# Variants of a nanobody against a Rathayibacter glyoxalase

The target is a glyoxalase from Rathayibacter: MAVDSIFVNLPVTDLGRSTAFYTALGWSVNPLFSNEDAACIVASEHVYAMLLVHPFFSTFTSKTIIDAKDEVQALFALSVGSREEVDQLLKRGLEAGGAEPVPVQDLGFMYSRDLEDPDGHIWEFLHMDPAAAEAGPPAS

The starting nanobody, numbered sequentially, is: QLQLVESGGGLVQAGGSMRLSCAASGSISTSNMGWHRQAPGKQRELVAAILFYMPTYDDSVKGRFTISRDNTKNTVYLQMNSLKVEDTAVYYCARLSITDNEVDYWGQGTQVTVSS

This is the structural model for those sequences.
């Protein structure tokens, strides 16, 4: 059975702040599935983020929610269509109050930048040259 | 191609209850599923929708209608309580795009008539 979509559930401490951050990136909100406890963020067709306040997130797990300012659960990598789009996402995210926790990576065949959201969750935006991606990394 | 077949409509007295069912020809477990209605001379309007664990309702039916789903039967339900004459409409099951809430697939509709 093929995988169709991803819904990344992200615990957030301030739903309004986080919703504004992701909207500033140019992602949209599905208003039917957004309330005081959750927001459905549409990054693209088949790629969604569900922002959940901690009490609501805790109804789905008995594990401790990490403090993403000091601890990491995952890095979420998203491919985009150009180096310029990577840079635009970072510009919007930084202007919206995010952070860039590590230096840009430019490997020739891949260009990536990391964006930290207000809770500390990290998105990696990357672009791969299609011809170089097929050939793989150059030999050293 | 997803097919949606509604059932459970009919005539009911005001204040009464009715449950609509929508059988889907495939899995709906990760789908945005909804019920719309069209009253005579009116435009079709969204009544309720459900995505995973989150239902949403039009203000006119909050507290009276409940959307639910049974993923093992690929079926969506609309439980309608405290029915009013203004709830009289053809009710359509639908699958909606998660991205923009536009309908990809409609059912054939089932008539609900609420008499005073």
């Amino acid at each position: 059975m093929a995988v169709d979509s991803i819904f990344v559930n992200l615990p957030v401490t301030d739903l309004g702040r986080s919703t504004a951050f992701y909207t500033a990136l140019g992602w949209s909100v599905n208003p039917l599935f957004s309330n005081e406890d959750a927001a459905c963020i549409v990054a693209s067709e088949h790629v969604y983020a569900m922002l959940l306040v901690h009490p609501f997130f805790s109804t789905f797990t008995s594990k401790t929610i990490i403090d993403a300012k000091d601890e990491v659960q995952a890095l979420f990598a998203l491919s985009v269509g150009s180096r310029e789009e990577v840079d635009q996402l970072l510009k919007r995210g930084l202007e919206a109050g995010g952070a860039e926790p590590v230096p840009v990576q430019d490997l020739g065949f891949m260009y990536s930048r990391d964006l930290e959201d207000p809770d500390g969750h990290i998105w990696e935006f990357l672009h791969m040259d299609p011809a170089a991606a097929e050939a793989g990394p150059p030999a050293s | 191609q997803l097919q949606l077949v509604e059932s459970g409509g009919g005539l009911v007295q005001a204040g009464g209850s009715m449950r609509l069912s929508c059988a889907a020809s495939g899995s709906i477990s990760t789908s945005n599923m909804g019920w719309h209605r069209q009253a005579p001379g009116k435009q079709r309007e969204l009544v309720a929708a459900i995505l995973f664990y989150m239902p949403t309702y039009d203000d006119s039916v909050k507290g009276r209608f409940t959307i639910s789903r049974d993923n093992t039967k690929n079926t969506v339900y609309l439980q309608m309580n405290s029915l009013k004459v203004e709830d009289t409409a053809v009710y359509y099951c639908a699958r909606l795009s998660i991205t923009d809430n536009e309908v990809d697939y409609w059912g054939q509709g089932t008539q609900v008539t609420v008499s005073s």

All structures and outcomes here are model predictions, and none has been tested by experiment.

1. Binder L51 rests on the target's F33, while I98 touches target F7 and Y48 and makes a backbone hydrogen bond to N30. Is L51P with I98R bad news for binding? Yes, it is predicted to be very bad news. No reliable binding pose emerges. Proline may distort CDR2, and arginine may put a charge against aromatic rings. The starting sequence remains the working design.

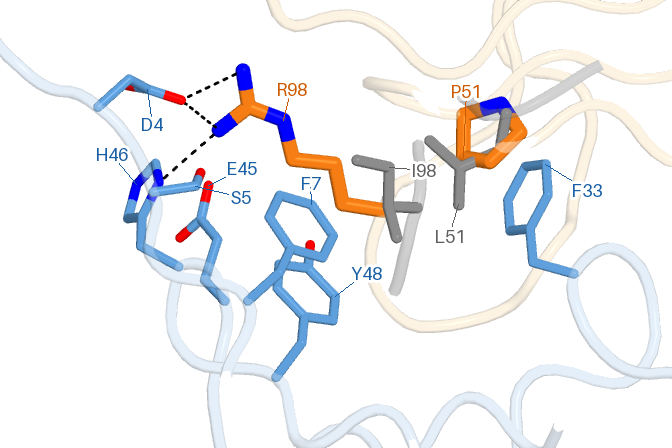
I98R and L51P near target F7, F33 and Y48, with old side chains gray, new ones orange and target residues blue. Each close-up shows one of several predicted models, with close polar atoms joined by dashes; a bond that most other predictions lack is treated as absent in the text.

2. Binder M54 contacts target F33, and N101 hydrogen-bonds to target N30 while leaning on L32. Do M54L and N101Y make a better, worse or equivalent binder? A far worse one, by prediction. The mutant cannot be placed with confidence, perhaps because tyrosine is too large to reproduce asparagine's short polar link.

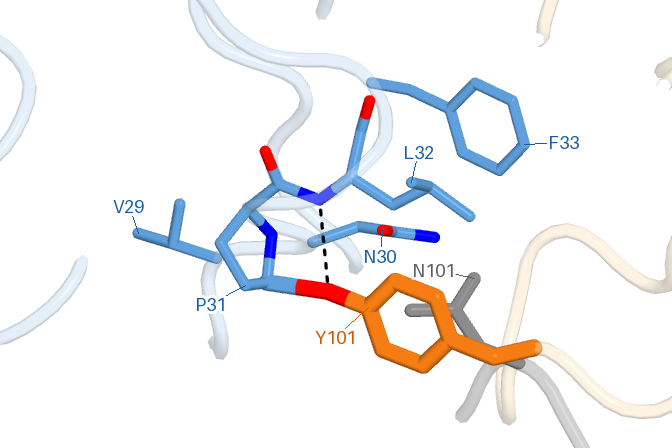
N101Y beside target N30, P31 and L32.

3. Binder A49 grazes target L32 and F33, and F52 lies against target F7. How does the A49F, F52L mutant bind compared with the working design? Much more weakly, as modelled. No dependable complex forms. A ring may not fit where alanine sits, although either replacement could be responsible.

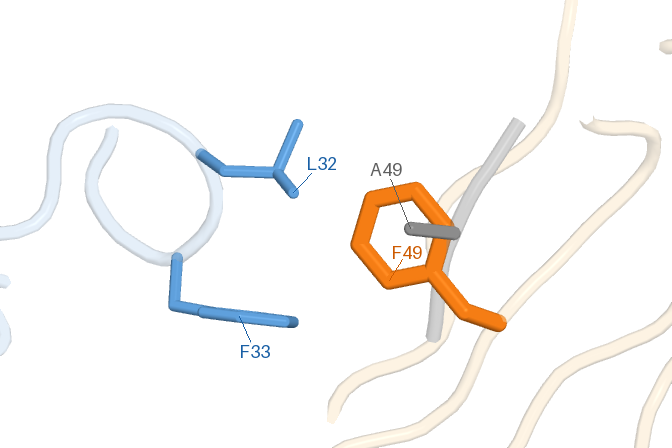
A49F beside target L32 and F33.

4. Binder I98 and N101 both hydrogen-bond to target N30, and I98 also meets target F7 and Y48. Do I98L and N101H push affinity up or down? Predicted affinity goes far down. The pose becomes uncertain, possibly because reshaping both residues unsettles CDR3 against that target loop.

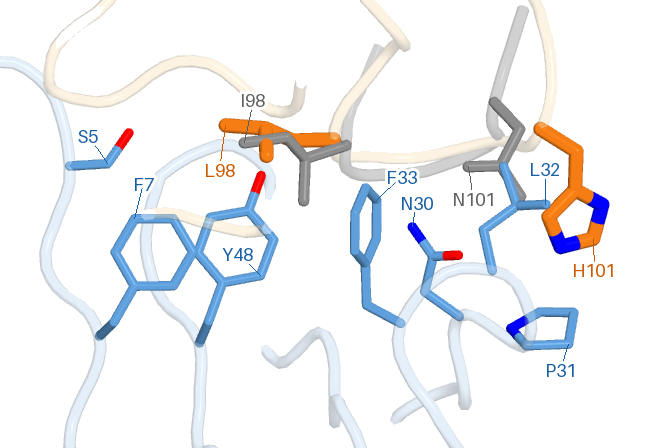
I98L and N101H near target F7, N30, L32 and Y48.

5. Binder T56 touches target L32 and hydrogen-bonds to its backbone, while I98 sits against target F7 and Y48. Does the T56H, I98V mutant bind better or worse? Better; predicted binding improves, and this becomes the working design. H56 keeps the contact without the hydrogen bond, and V98 retains isoleucine's partners. Binder A49 now packs against target F33, and binder L51 reaches target F7, suggesting a closer overall fit.

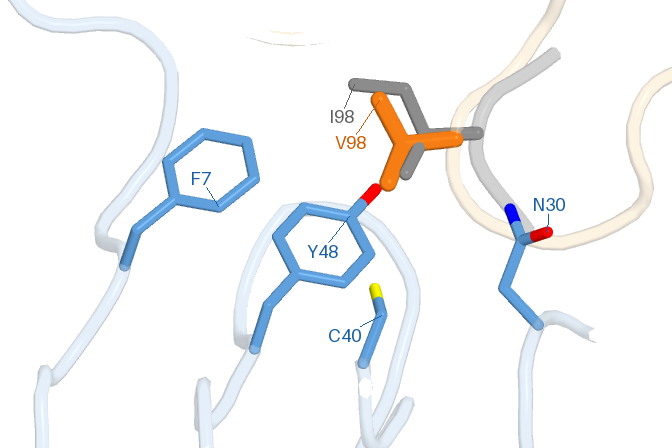
I98V among target F7, N30, C40 and Y48.

6. Binder P55 only brushes target L32, whereas N101 rests on it and bonds to target N30. Is P55N with N101P bad news? Yes, computed binding falls sharply. There is no trustworthy pose to inspect, but proline lacks asparagine's side-chain amide and may also bend CDR3.

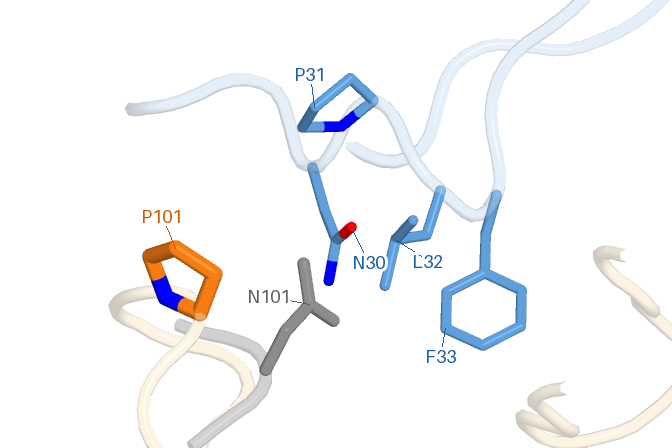
N101P beside target N30 and L32.

7. Binder H56 contacts target L32, and T99 touches target V42 and hydrogen-bonds to Y48. Is the H56R, T99V mutant better, worse or equivalent? Worse, in the prediction. R56 adds a bond to the target's L32 backbone and a contact with F33, which binder A49 loses. V99 still meets target V42 but has no hydroxyl for Y48. These losses may outweigh the gains.

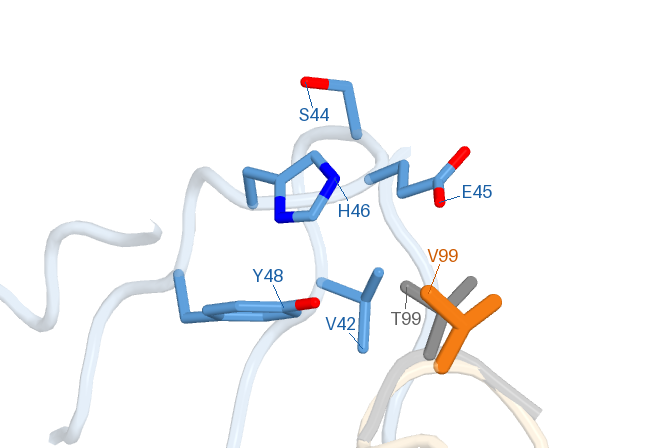
T99V near target V42 and Y48.

8. Binder L51 spans target F7 and F33, and H56 leans on target L32. How does binding compare after L51Y and H56Y? It is expected to be much weaker. No convincing pose remains, and two bulky rings may be more than this closely packed surface can accommodate.

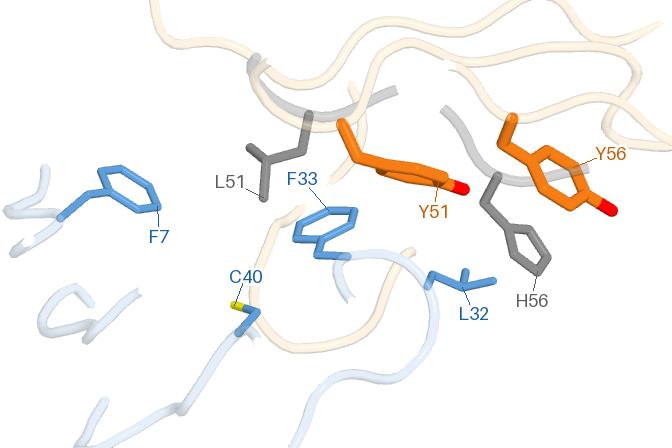
L51Y and H56Y near target F7, L32 and F33.

9. Binder A49 and L51 share target F33, with L51 also touching target F7. Do A49F and L51I move affinity up or down? Steeply down, the model predicts. The complex is again unresolved. Both mutants carrying A49F so far fare badly, which suggests crowding at binder position 49.

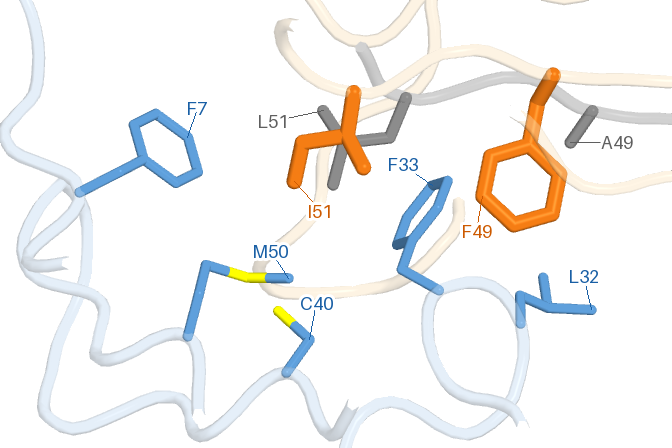
L51I and A49F near target F7, L32 and F33.

10. Binder H56 meets target L32, while T99 contacts target V42 and bonds to Y48. Does the H56N, T99H mutant bind better or worse? Worse; modelled binding drops. N56 gains a bond to the target's L32 backbone. H99 leaves target V42 for E45 and Y48, bonding to the latter through its backbone, and binder L51 loses target F7. The larger histidine may shift the binder.

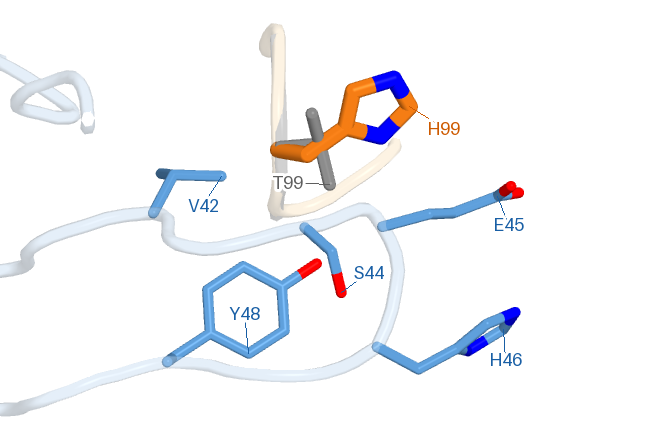
T99H near target V42, E45 and Y48.

11. Binder F52 lies on target F7, and P55 scarcely reaches target L32. Is F52L with P55L bad news? No, it is predicted to be good news, and both enter the working design. Binder L52 keeps the F7 contact, while L55 only skims target L32 and F33. Binder Y53 gains target M50, and binder M54 gains target F56, so the pair may help CDR2 settle.

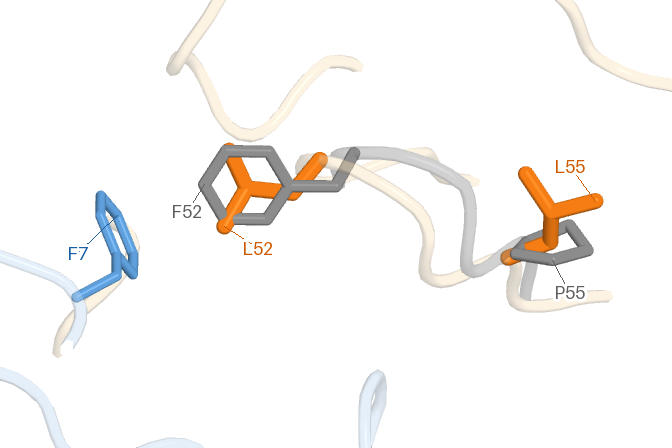
F52L and P55L with target F7.

12. Binder I50 grazes target F33, and V98 contacts target F7, Y48 and N30. Do I50F and V98M give a better, worse or equivalent binder? A worse one, as computed. Both positions keep their partners, but binder T99 loses its bond to target Y48. The longer methionine may nudge CDR3, though the contacts offer no firm explanation.

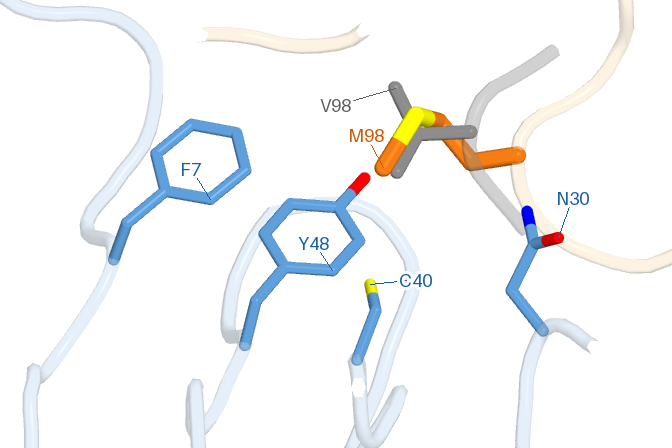
V98M among target F7, N30 and Y48.

13. Binder L51 touches target F7 and F33, and M54 reaches target F33, A38 and F56. How does the L51I, M54V mutant compare with the working design? It is predicted to bind far more weakly. I51 keeps its partners, but V54 falls short of target F56. Binder Y53 loses target M50 and T99 its bond to target Y48, although H56 gains one to target L32. Side chains that branch near the backbone may fit CDR2 poorly here.

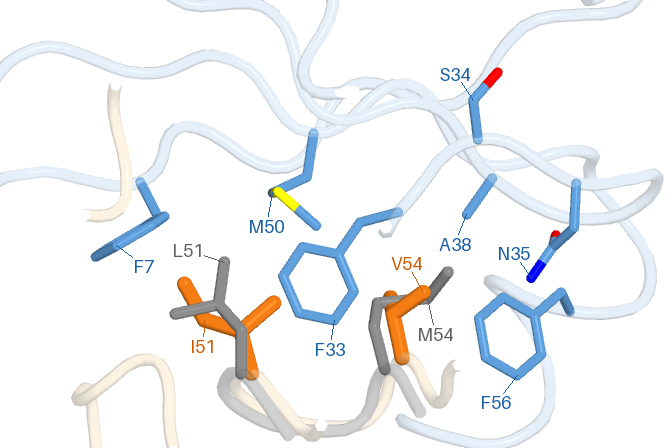
M54V and L51I near target F7, F33, A38 and F56.

14. Binder T30 lightly brushes target F7, and H56 rests on target L32. Do T30N and H56N push affinity up or down? Neither, it seems from the prediction, and they are not kept. The new asparagine at 30 stays peripheral, while N56 adds a bond to the target's L32 backbone. That bond apparently offers little net benefit.

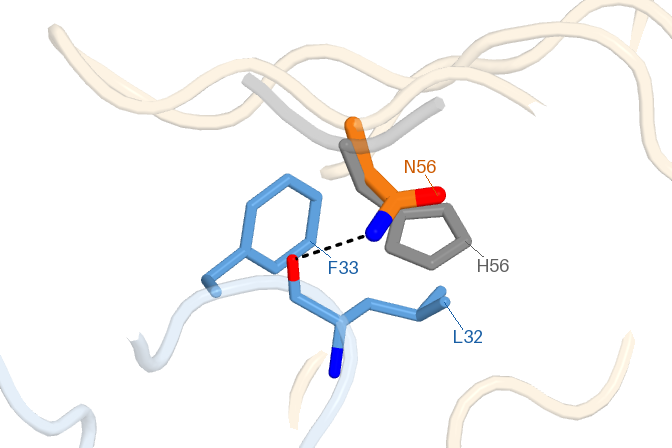
H56N beside target L32 and F33.

15. Binder A49 meets target F33, while Y53 hydrogen-bonds to target N9 and nestles among M50, L52, F56 and F60. Does the A49Y, Y53M mutant bind better or worse? Far worse, by prediction. Y49 hardly touches target F33 and M53 retains only target F60, although binder H56 gains a bond to target L32. Methionine probably cannot replace the tyrosine's broad ring and hydroxyl.

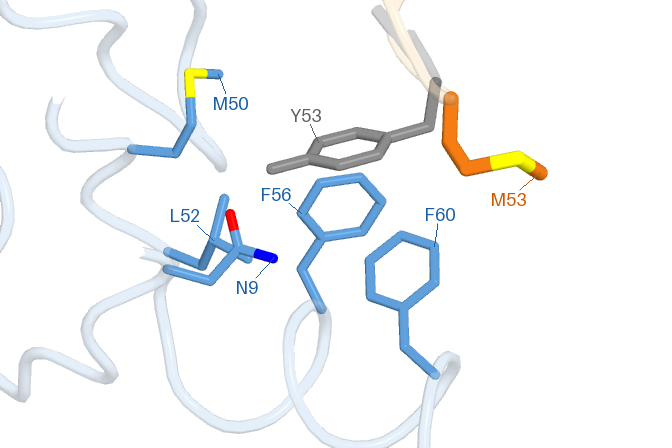
Y53M among target N9, M50, L52, F56 and F60.

16. Binder V98 contacts target F7, Y48 and N30, and T99 touches target V42 and bonds to Y48. Is V98I with T99E bad news? Neither good nor bad: predicted binding is about the same, and the working design stands. I98 keeps valine's contacts. E99 packs against target E45 and Y48 and still hydrogen-bonds to the latter, which may compensate for leaving V42.

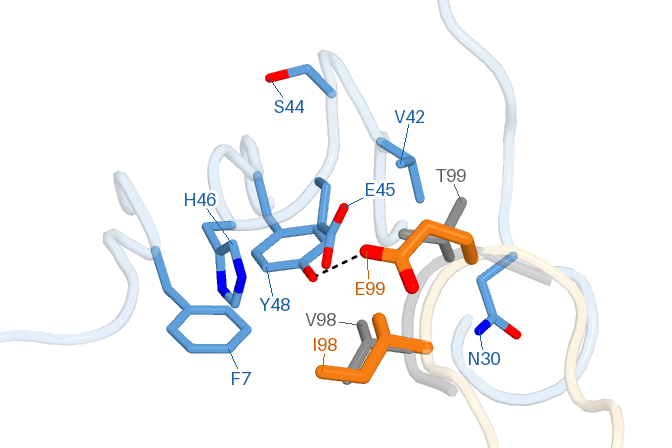
V98I and T99E near target F7, V42, E45 and Y48.

17. Binder N32 lies against target F33, and V98 against target F7 and Y48, with a backbone bond to N30. Is the N32L, V98Q mutant better, worse or equivalent? Far worse, as modelled. The leucine keeps target F33, but Q98 trades valine's contacts for a hydrogen bond to target Y48. Binder Y53 loses target M50, L52 and F56, while binder M54 gains M50 and binder H56 bonds to target L32. A polar residue at 98 may dislodge the hydrophobic interface.

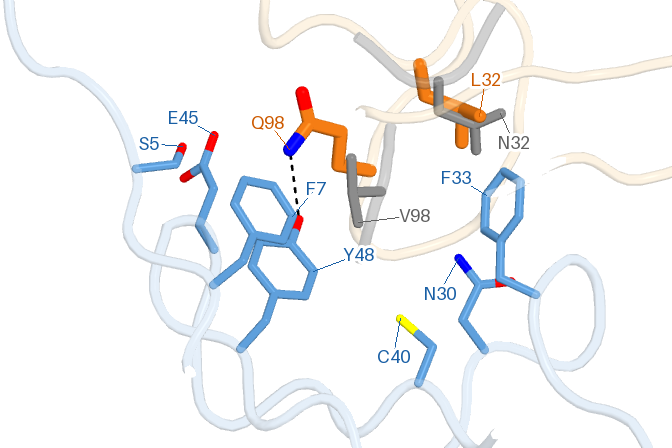
V98Q and N32L near target F7, N30, F33 and Y48.

18. With binder N32 on target F33 and V98 on target F7 and Y48, do N32A and V98I send affinity up or down? Up, the model predicts, and both are kept. Each retains its predecessor's contacts. Binder T30 now packs against target F7, binder M54 exchanges target F56 for S34, and T99 loses its bond to target Y48. Alanine may permit a closer approach, but neither replacement is tested alone.

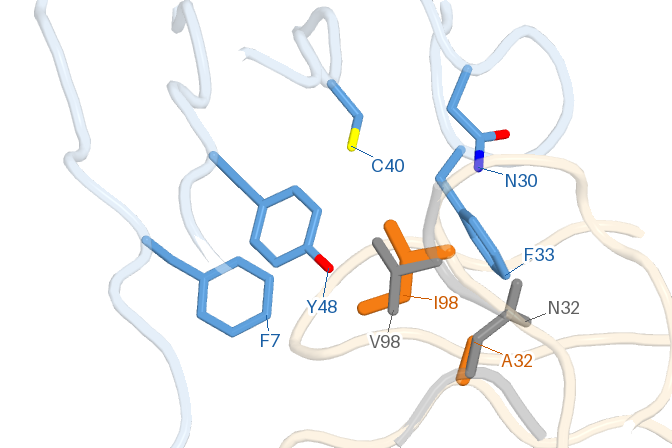
V98I and N32A near target F7, F33 and Y48.

The best design overall is mutant 18, which differs from the start by N32A, F52L, P55L and T56H and is predicted to bind far better: QLQLVESGGGLVQAGGSMRLSCAASGSISTSAMGWHRQAPGKQRELVAAILLYMLHYDDSVKGRFTISRDNTKNTVYLQMNSLKVEDTAVYYCARLSITDNEVDYWGQGTQVTVSS

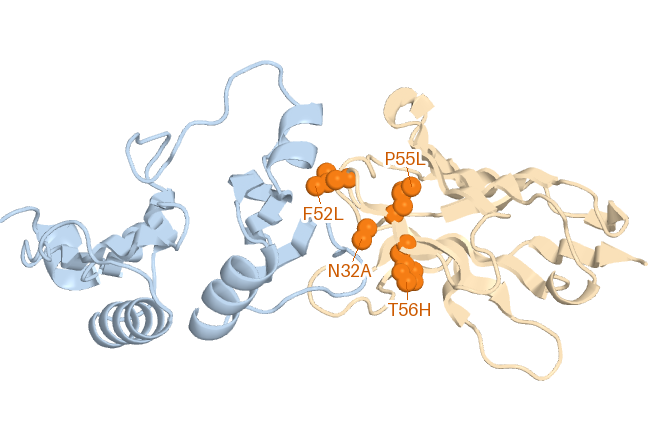
The final complex, with the target pale blue, the binder pale orange and side chains that differ from the start as orange spheres.

The predictions favor compact hydrophobic side chains against the target's F7, L32 and F33: alanine at binder positions 32 and 49, and leucine at 51 and 52, supported by framework L46 and flexible M54. Binder Y53 supplies a ring for the target's M50, L52, F56 and F60, plus a hydrogen bond to N9. In CDR3, they favor isoleucine or valine at 98 against target F7 and Y48, and asparagine at 101 to bond with target N30. Binder positions 56 and 99 allow some variation, and the best design holds H56 against target L32 and T99 against target V42 without a hydrogen bond from either.

Because replacements come in pairs, individual effects remain inferences. With that caution, the predictions argue against aromatic bulk at binder position 49, long or polar side chains at 98, and replacing binder L51, Y53, M54 or N101.